# Side-chain choices in a minibinder against a hydrogenase maturation protease

The target was a hydrogenase maturation protease from Dehalococcoides, possibly just one domain of it. The site comprised an exposed β-strand, the loops around it and the face of a neighboring helix.

Target sequence: MFFNPGDESPKPILVLGTGNILLSDEGAGVRCVERLSRFPVPEDVELYDGGTAAMDLLDVISGREKMFILDAVHGGDEPGMIYRFRPEDIKTQPKIDISFHQMGLMEILNLAKYHDAMPKDIIIYGIQPGSMAPGFELTPAVDKAVNRVVEMMKEELGIK

Starting minibinder, 63 residues: SFKKKIEAEIEKRAELAAALLNADEGAEASVEMKENDDGSVSVKVRVRDDDFVLAIPFKIKPQ

Modelled complex:
């Protein structure tokens, strides 16, 4: 029996955008990743459009040194509010309501932990949505917040 | 003391938020706190730069 393992390890830093771009501001996380991809991305960073298919992400997230998750997050504030937190902080903040695709992602993180493949450092950037109506357009407040999160990600990643 | 521990953690998050916003000195910061039934404190630090606010929620326990 011959093994043909991939000879490339996954990049140590993952930026994962999640959400549904068909539901206006629900797609804010995916929009962040799409816009960030327009800049030169460091060689140790991978950008990934996770959409709403969290259960398919186990291989993508496994073994990373650092993972950023960009998503729409209901924190009880005005549209366009930006949150930065860790997964362990979710349970301690009852105003933060995680969407159904975030719940699936938490299950995938638990599976990664069970296999000793959990990313070592996980940061979530959340944007408070204004509209979840069918549509491709972001509301103006969330559109501005998406651009702002992209700037914060450039700072996090050392991009000029 | 627990009070000083909370203040130090708030200051760290406020400085982090200001750095990520690339905000000037004196950026407006506010703090929301709630004591939980188990004695821990849930905190949300907000820093404002122009039209944007970055919030950093966290929880802190006594020793």
């Amino acid at each position: 029996m011959f093994f043909n393992p991939g000879d490339e390890s996954p990049k140590p830093i993952l930026v994962l955008g999640t959400g549904n771009i068909l539901l206006s501001d629900e797609g804010a996380g995916v929009r962040c990743v799409e816009r960030l991809s327009r800049f030169p991305v460091p060689e140790d960073v991978e950008l990934y459009d996770g959409g709403t298919a969290a259960m398919d992400l186990l291989d993508v997230i496994s073994g990373r040194e650092k993972m950023f998750i960009l998503d729409a997050v209901h924190g009880g504030d005005e549209p366009g509010m930006i949150y930065r937190f860790r997964p362990e902080d979710i349970k301690t903040q009852p105003k933060i309501d995680i969407s159904f695709h975030q719940m699936g992602l938490m299950e995938i993180l638990n599976l990664a932990k069970y296999h000793d493949a959990m990313p070592k450092d996980i940061i979530i950037y959340g944007i408070q949505p204004g509209s979840m109506a069918p549509g491709f357009e972001l509301t103006p407040a969330v559109d501005k917040a998406v651009n702002r999160v992209v700037e914060m990600m450039k700072e996090e990643l050392g991009i000029k | 003391s627990f009070k000083k521990k909370i203040e130090a953690e708030i200051e760290k998050r406020a400085e982090l938020a200001a750095a990520l916003l690339n905000a000037d000195e004196g950026a407006e910061a506010s703090v929301e706190m709630k004591e939980n039934d188990d004695g821990s404190v849930s905190v949300k630090v907000r820093v404002r730069d122009d039209d944007f606010v970055l919030a950093i929620p966290f929880k802190i326990k006594p020793q």

All structures and binding effects here were inferred by computation, and none was measured.

In the starting model, the binder's third strand paired with the target strand through backbone hydrogen bonds to I82 and R84. Binder L20 and L21, on the first helix, lay against the target helix carrying R148, M152 and E156, while the binder's second strand supplied salt bridges to target D77 and R148. Each round made substitutions in the baseline, meaning the best design up to that point.

## Round 1: L16W

Next to the baseline, the L16W variant was predicted to bind the target worse. Binder L16, on the first helix, had only grazed target R84, and with tryptophan there the complex could not be modeled reliably. The large ring may have been hard to accommodate, but no contacts were available to confirm that. The starting design stayed.

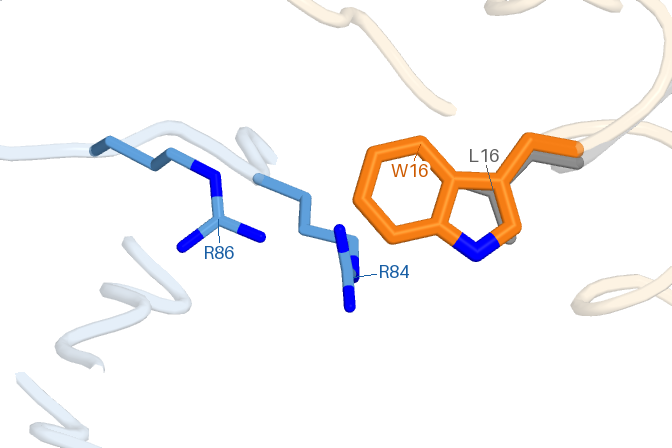
L16W near target R84 and R86, with the old side chain in gray, the new one in orange and target residues in blue. Each close-up shows one of several predicted models, with close polar atoms joined by dashes; the text counts only contacts that most of the models share.

## Round 2: K59I

The binder bearing K59I was predicted to engage the target more tightly than the baseline did. On the third strand, binder K59 had rested against target T92. Isoleucine kept that contact and added packing against target D89, while binder L20 picked up target E155. A β-branched residue suits a strand, so it plausibly steadied this end of the interface. K59I was carried forward.

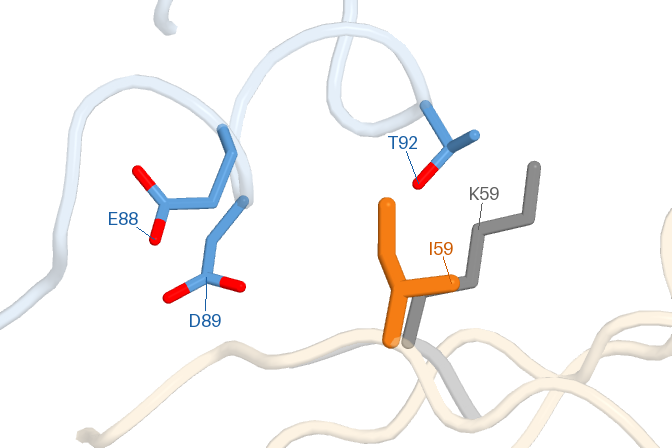
K59I with target E88, D89 and T92.

## Round 3: L21A/L54E

Once L21A/L54E was introduced, the modeled interaction weakened sharply. Binder L21 on the helix and L54 on the third strand had both touched target M152, with L54 also against the target strand and L21 making a backbone hydrogen bond to target R148. The variant gave no trustworthy binding arrangement. Loss of hydrophobic packing was a likely cause, though this round could not apportion the blame. Both leucines were retained.

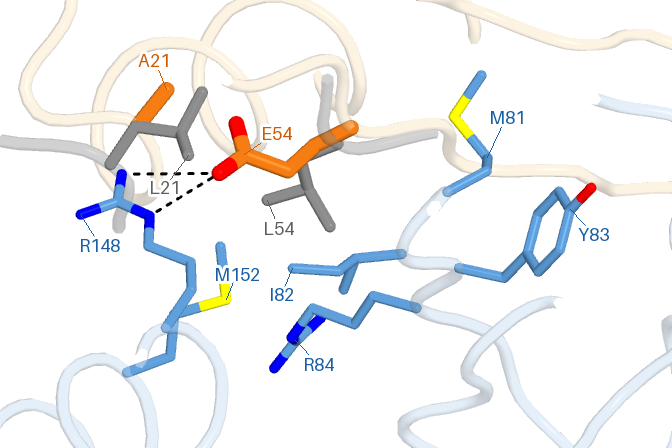
L21A/L54E with target M81, I82, Y83, R84, R148 and M152.

## Round 4: A55M/P57M

What was modeled here was A55M/P57M, and it appeared to enhance binding. Both positions lay on the binder's third strand. M55 kept alanine's backbone hydrogen bonds and its contact with target Y83, and also reached target M81. Where P57 had packed only against target F85 in the baseline, M57 covered Y83, F85, Q93 and I96 and formed a backbone hydrogen bond with R84.

Proline lacks an amide hydrogen, so replacing it probably extended the strand pairing, while the longer side chains covered more surface. Neither substitution was tested alone. Elsewhere, binder L20, F52 and I56 gained packing, and K44 lost its salt bridge to target D77. The pair joined the baseline.

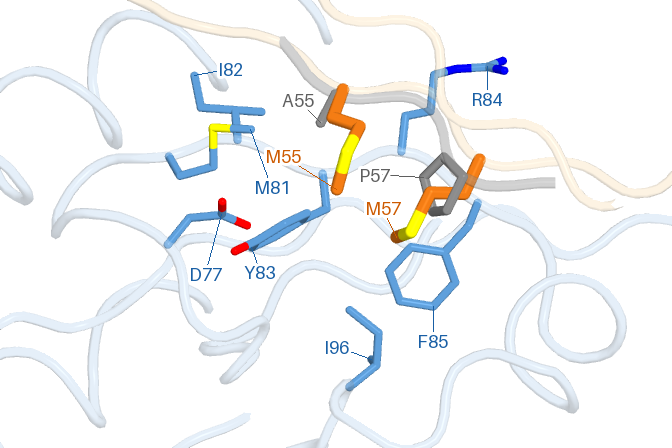
A55M/P57M with target D77, M81 through F85, and I96.

## Round 5: V53E

With V53E present, the binder's predicted hold on the target stayed about the same. Like valine, glutamate at this third-strand position lay against target M81 and made a backbone hydrogen bond with target I82. Its methylene groups may have been enough to stand in for valine. The baseline kept V53.

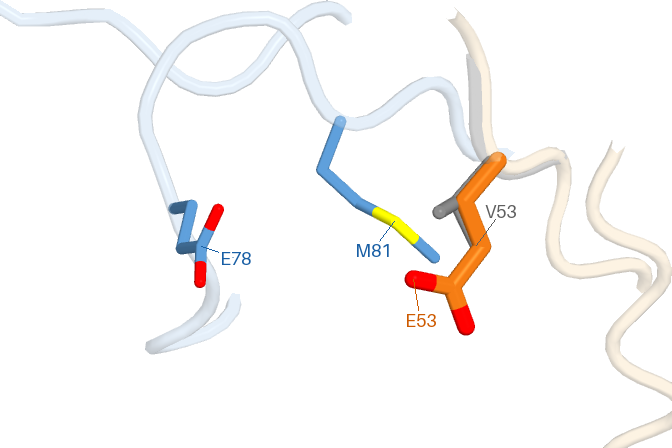
V53E beside target E78 and M81.

## Round 6: F58N

When F58N was introduced, what the prediction showed was looser binding. Binder F58, on the third strand, had packed against target D89, which asparagine hardly reached. The smaller polar side chain presumably gave up useful surface contact, and asparagine is also a poorer strand former. F58 stayed.

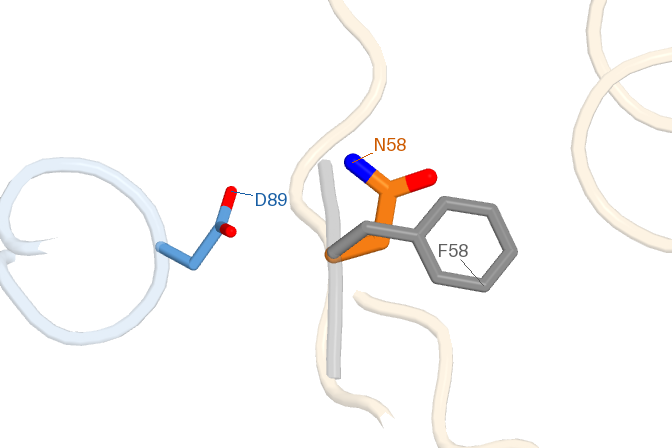
F58N beside target D89.

## Round 7: L54E

Compared with the baseline, the L54E variant was predicted to bind far worse. Binder L54 had sat against target I82 and M152, linking the strand and helix of the site. Glutamate instead formed a salt bridge with target R84, and the binder docked differently. A charge was probably too costly to bury on that hydrophobic patch. This substitution was damaging even without L21A, and it was dropped.

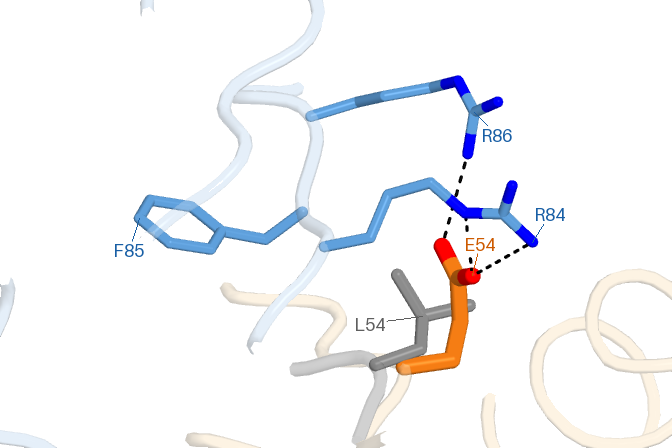
L54E with target R84, F85 and R86, with the old binder superimposed on the new pose.

## Round 8: L20F

The binder bearing L20F was expected to engage the target less tightly than the baseline did. From the helix, binder L20 had contacted target M152, E155 and E156. Phenylalanine lost E156, and neighboring L21 lost its contacts with target R148 and M152. The ring seemed to unseat the helix, and although binder F52 shifted its packing and D51 gained a salt bridge to target R148, these did not compensate. L20 was retained.

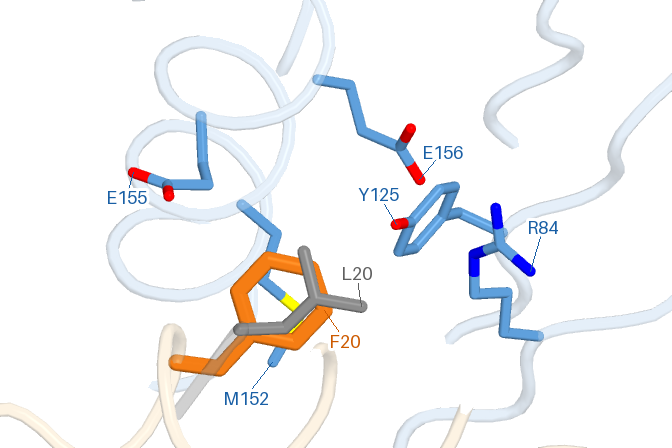
L20F with target R84, Y125, M152, E155 and E156.

## Round 9: D49V/M57V

Once D49V/M57V was in place, the computed interaction weakened greatly. On the binder's second strand, V49 could not replace aspartate's salt bridge to target R148. On the third, V57 kept the backbone bond to target R84 and still touched Q93 and I96, but no longer reached Y83 or F85. Binder L20 and L21 lost packing too. Either the missing charge or the shorter reach could have been responsible, and neither substitution was kept.

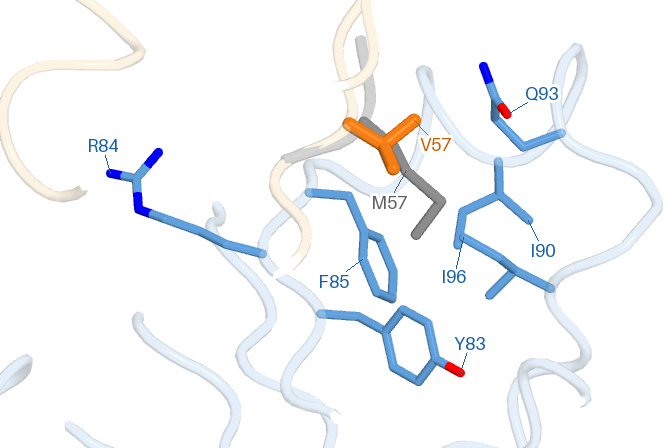
M57V with target Y83, R84, F85, I90, Q93 and I96.

## Round 10: K44R/L54F

The model in this case carried K44R/L54F, which appeared to impair binding. On the second strand, R44 preserved the hydrogen bond that binder K44 had been making to target Q93, but put its positive charge near target K95. F54 kept leucine's contacts with target I82 and M152 and added R84, while binder D51 gained a salt bridge to target K144. Charge repulsion or an awkward fit of the ring may have outweighed those gains. The baseline stood.

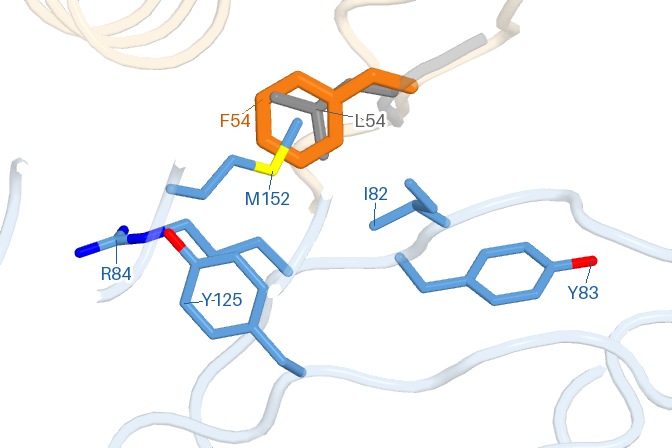
L54F with target I82, Y83, R84, Y125 and M152.

## Round 11: L54A

With L54A present, the binder's predicted hold loosened dramatically. Alanine still touched target I82 but fell short of M152, and binder F52 lost contact with target A145. Because no charge was added, this suggested that position 54 needed enough hydrophobic bulk to span the target's strand and helix. Leucine stayed.

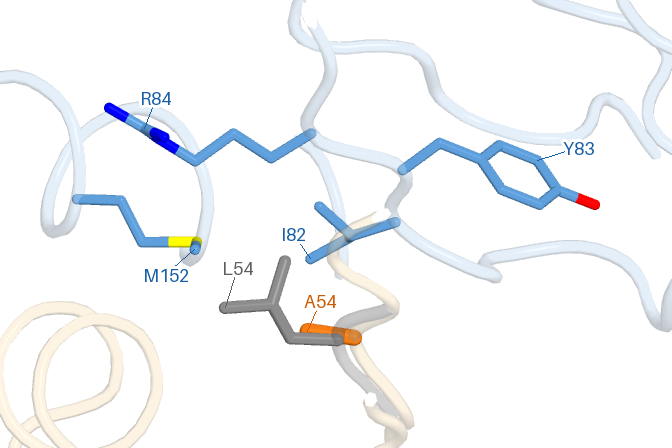
L54A with target I82, Y83, R84 and M152.

## Round 12: K44T

Introducing K44T gave looser binding in the prediction. Binder K44 had hydrogen-bonded to target Q93, whereas threonine only brushed it. The shorter side chain probably could not cover the distance from the second strand, and it was not adopted.

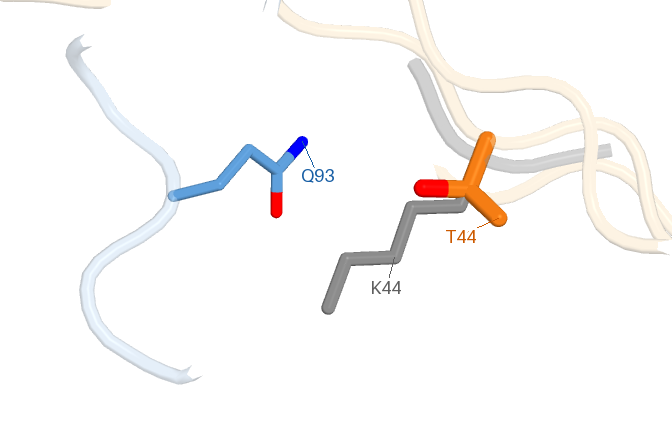
K44T beside target Q93.

## Round 13: K44Y

Next to the baseline, the K44Y variant was computed to bind worse. Tyrosine maintained lysine's hydrogen bond to target Q93 and packed against that residue as well, so the contacts did not explain the result. Reaching Q93 was evidently not sufficient, and the binder kept K44.

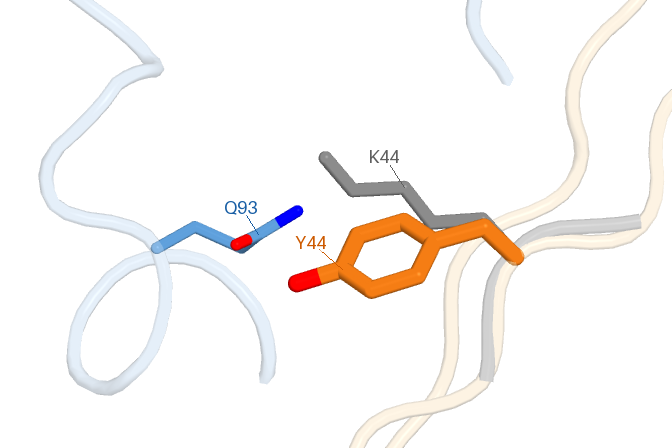
K44Y beside target Q93.

## Round 14: L20I

The binder bearing L20I was predicted to engage the target less tightly than the baseline did. Isoleucine stayed on target M152 but exchanged E155 and E156 for R84, and binder L21 came off M152. As with phenylalanine, a different hydrophobic shape disturbed the neighboring leucine, which suggested that the two leucines fitted the target helix as a unit. L20 remained.

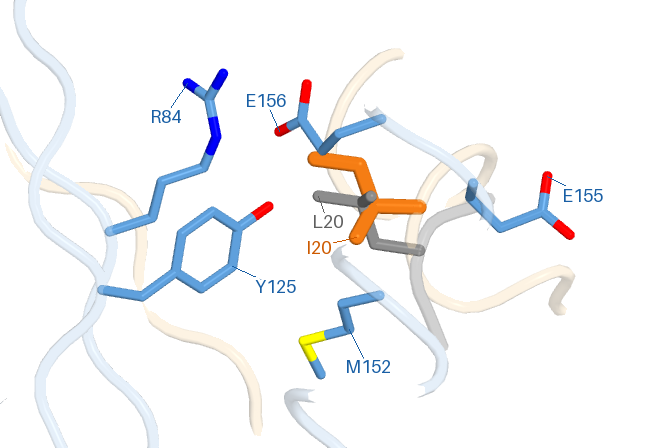
L20I with target R84, Y125, M152, E155 and E156.

## Round 15: R13W/M55F

Once R13W/M55F was introduced, the modeled interaction weakened severely. On the binder's helix, R13 had been near the like-charged target R86, and tryptophan made only glancing contact with R84 and R86. On the third strand, F55 kept methionine's backbone bonds and its packing against target M81 and Y83, and added D77. These contacts did not account for so large a loss, and neither aromatic could be singled out. Both were discarded.

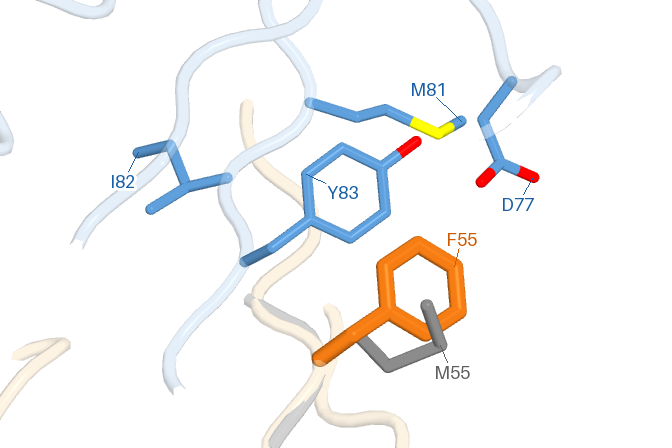
M55F with target D77, M81, I82 and Y83.

## Round 16: L16M/N36Y

What was modeled next was L16M/N36Y, and it appeared to impair binding. On the binder's helix, methionine skimmed target R84 just as leucine had. On the first strand, N36 had scarcely met target T92, whereas tyrosine hydrogen-bonded to its backbone and lay against T92 and P94. The added contacts left the decline unexplained, and the baseline was unchanged.

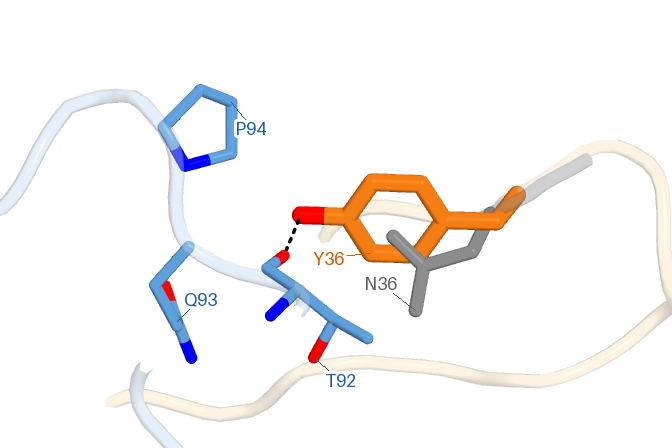
N36Y with target T92, Q93 and P94.

## Round 17: F52E

With F52E present, the binder's predicted hold on the target tightened. At the start of the third strand, binder F52 had lain across target K144, A145 and R148. Glutamate still packed against R148 and formed a salt bridge with it, replacing the one from binder D49. Binder D51 also paired with target K144 and L20 gained a backbone hydrogen bond to R148, although V53 lost its backbone bond to target I82.

This positively charged patch seemed better served by an acid than by an aromatic ring. F52E was carried forward.

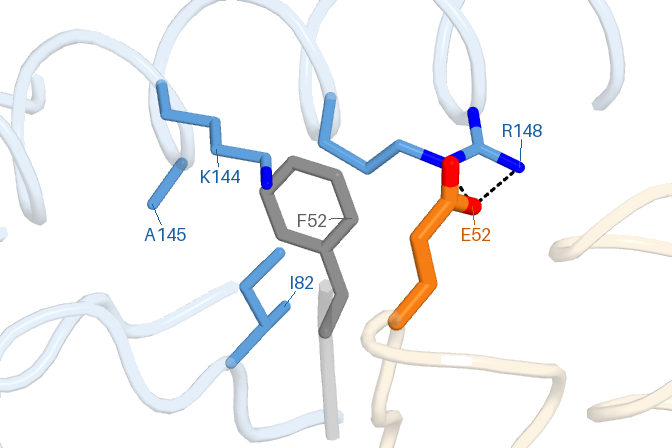
F52E with target I82, K144, A145 and R148.

## Round 18: R46E/L54F

When R46E/L54F was introduced, the prediction showed looser binding. Reversing the charge of binder R46, on the second strand, removed its salt bridge to target D77 and left only a faint contact with M81. F54 added target R84 and Y125 to leucine's partners, I82 and M152. Among other shifts, binder V53 regained its backbone bond and L20 lost its own. The broken salt bridge was a plausible cause, but L54F was never tested alone and may have contributed. Neither was kept.

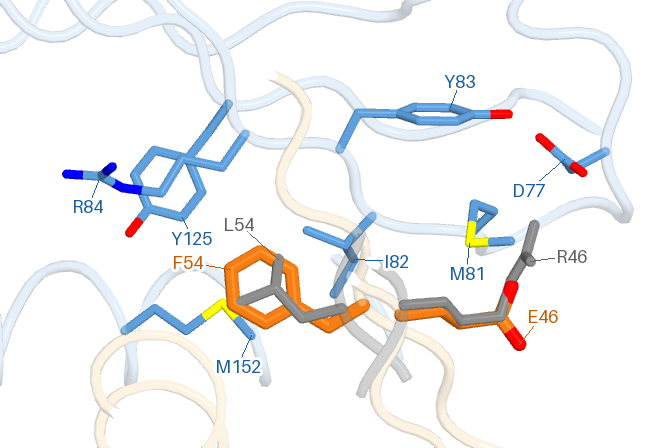
R46E/L54F with target D77, M81 through R84, Y125 and M152.

## What the predictions favored

The best design came from round 17 and carried F52E/A55M/P57M/K59I. It was predicted to bind far better than the starting design, with a confidently modeled interface.

Final sequence: SFKKKIEAEIEKRAELAAALLNADEGAEASVEMKENDDGSVSVKVRVRDDDEVLMIMFIIKPQ

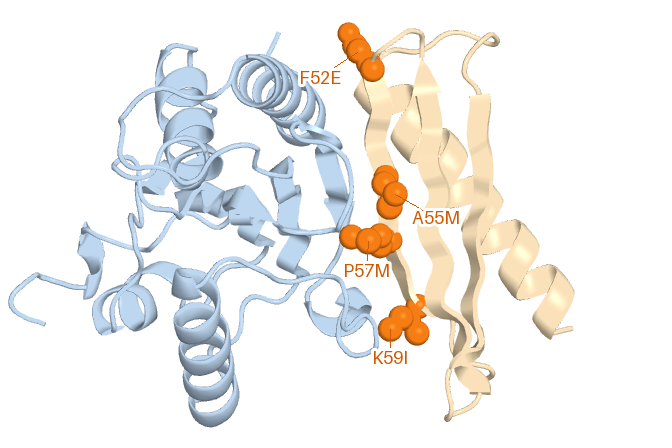
The whole final complex, with the target in pale blue, the binder in pale orange and side chains that differ from the start as orange spheres.

The predictions favored a binder strand paired with target I82 and R84 through the backbone of positions 55 and 57. Along that strand they preferred leucine at 54, spanning target I82 and M152, and methionines at 55 and 57, which together covered target Y83, F85 and I96. Phenylalanine at 58 and isoleucine at 59 suited the end near target D89, while position 53 accepted either valine or glutamate.

Around the strand, the models favored binder L20 and L21 against target M152, and lysine at 44. Complementary charges lined the rim, with binder D51 and E52 facing target K144 and R148, and binder R46 facing target D77.

The clearest things to avoid, by these predictions, were an acidic or very small residue at binder position 54, a differently shaped hydrophobe at 20, tryptophan at 16 and a small polar residue at 58. Shortening M57 or removing the native charge at 46 or 49 was also suspect, though each was tried only in a pair. Extra contacts alone were a poor guide: every variant that introduced an aromatic ring was predicted to bind worse, even when the ring touched more of the target.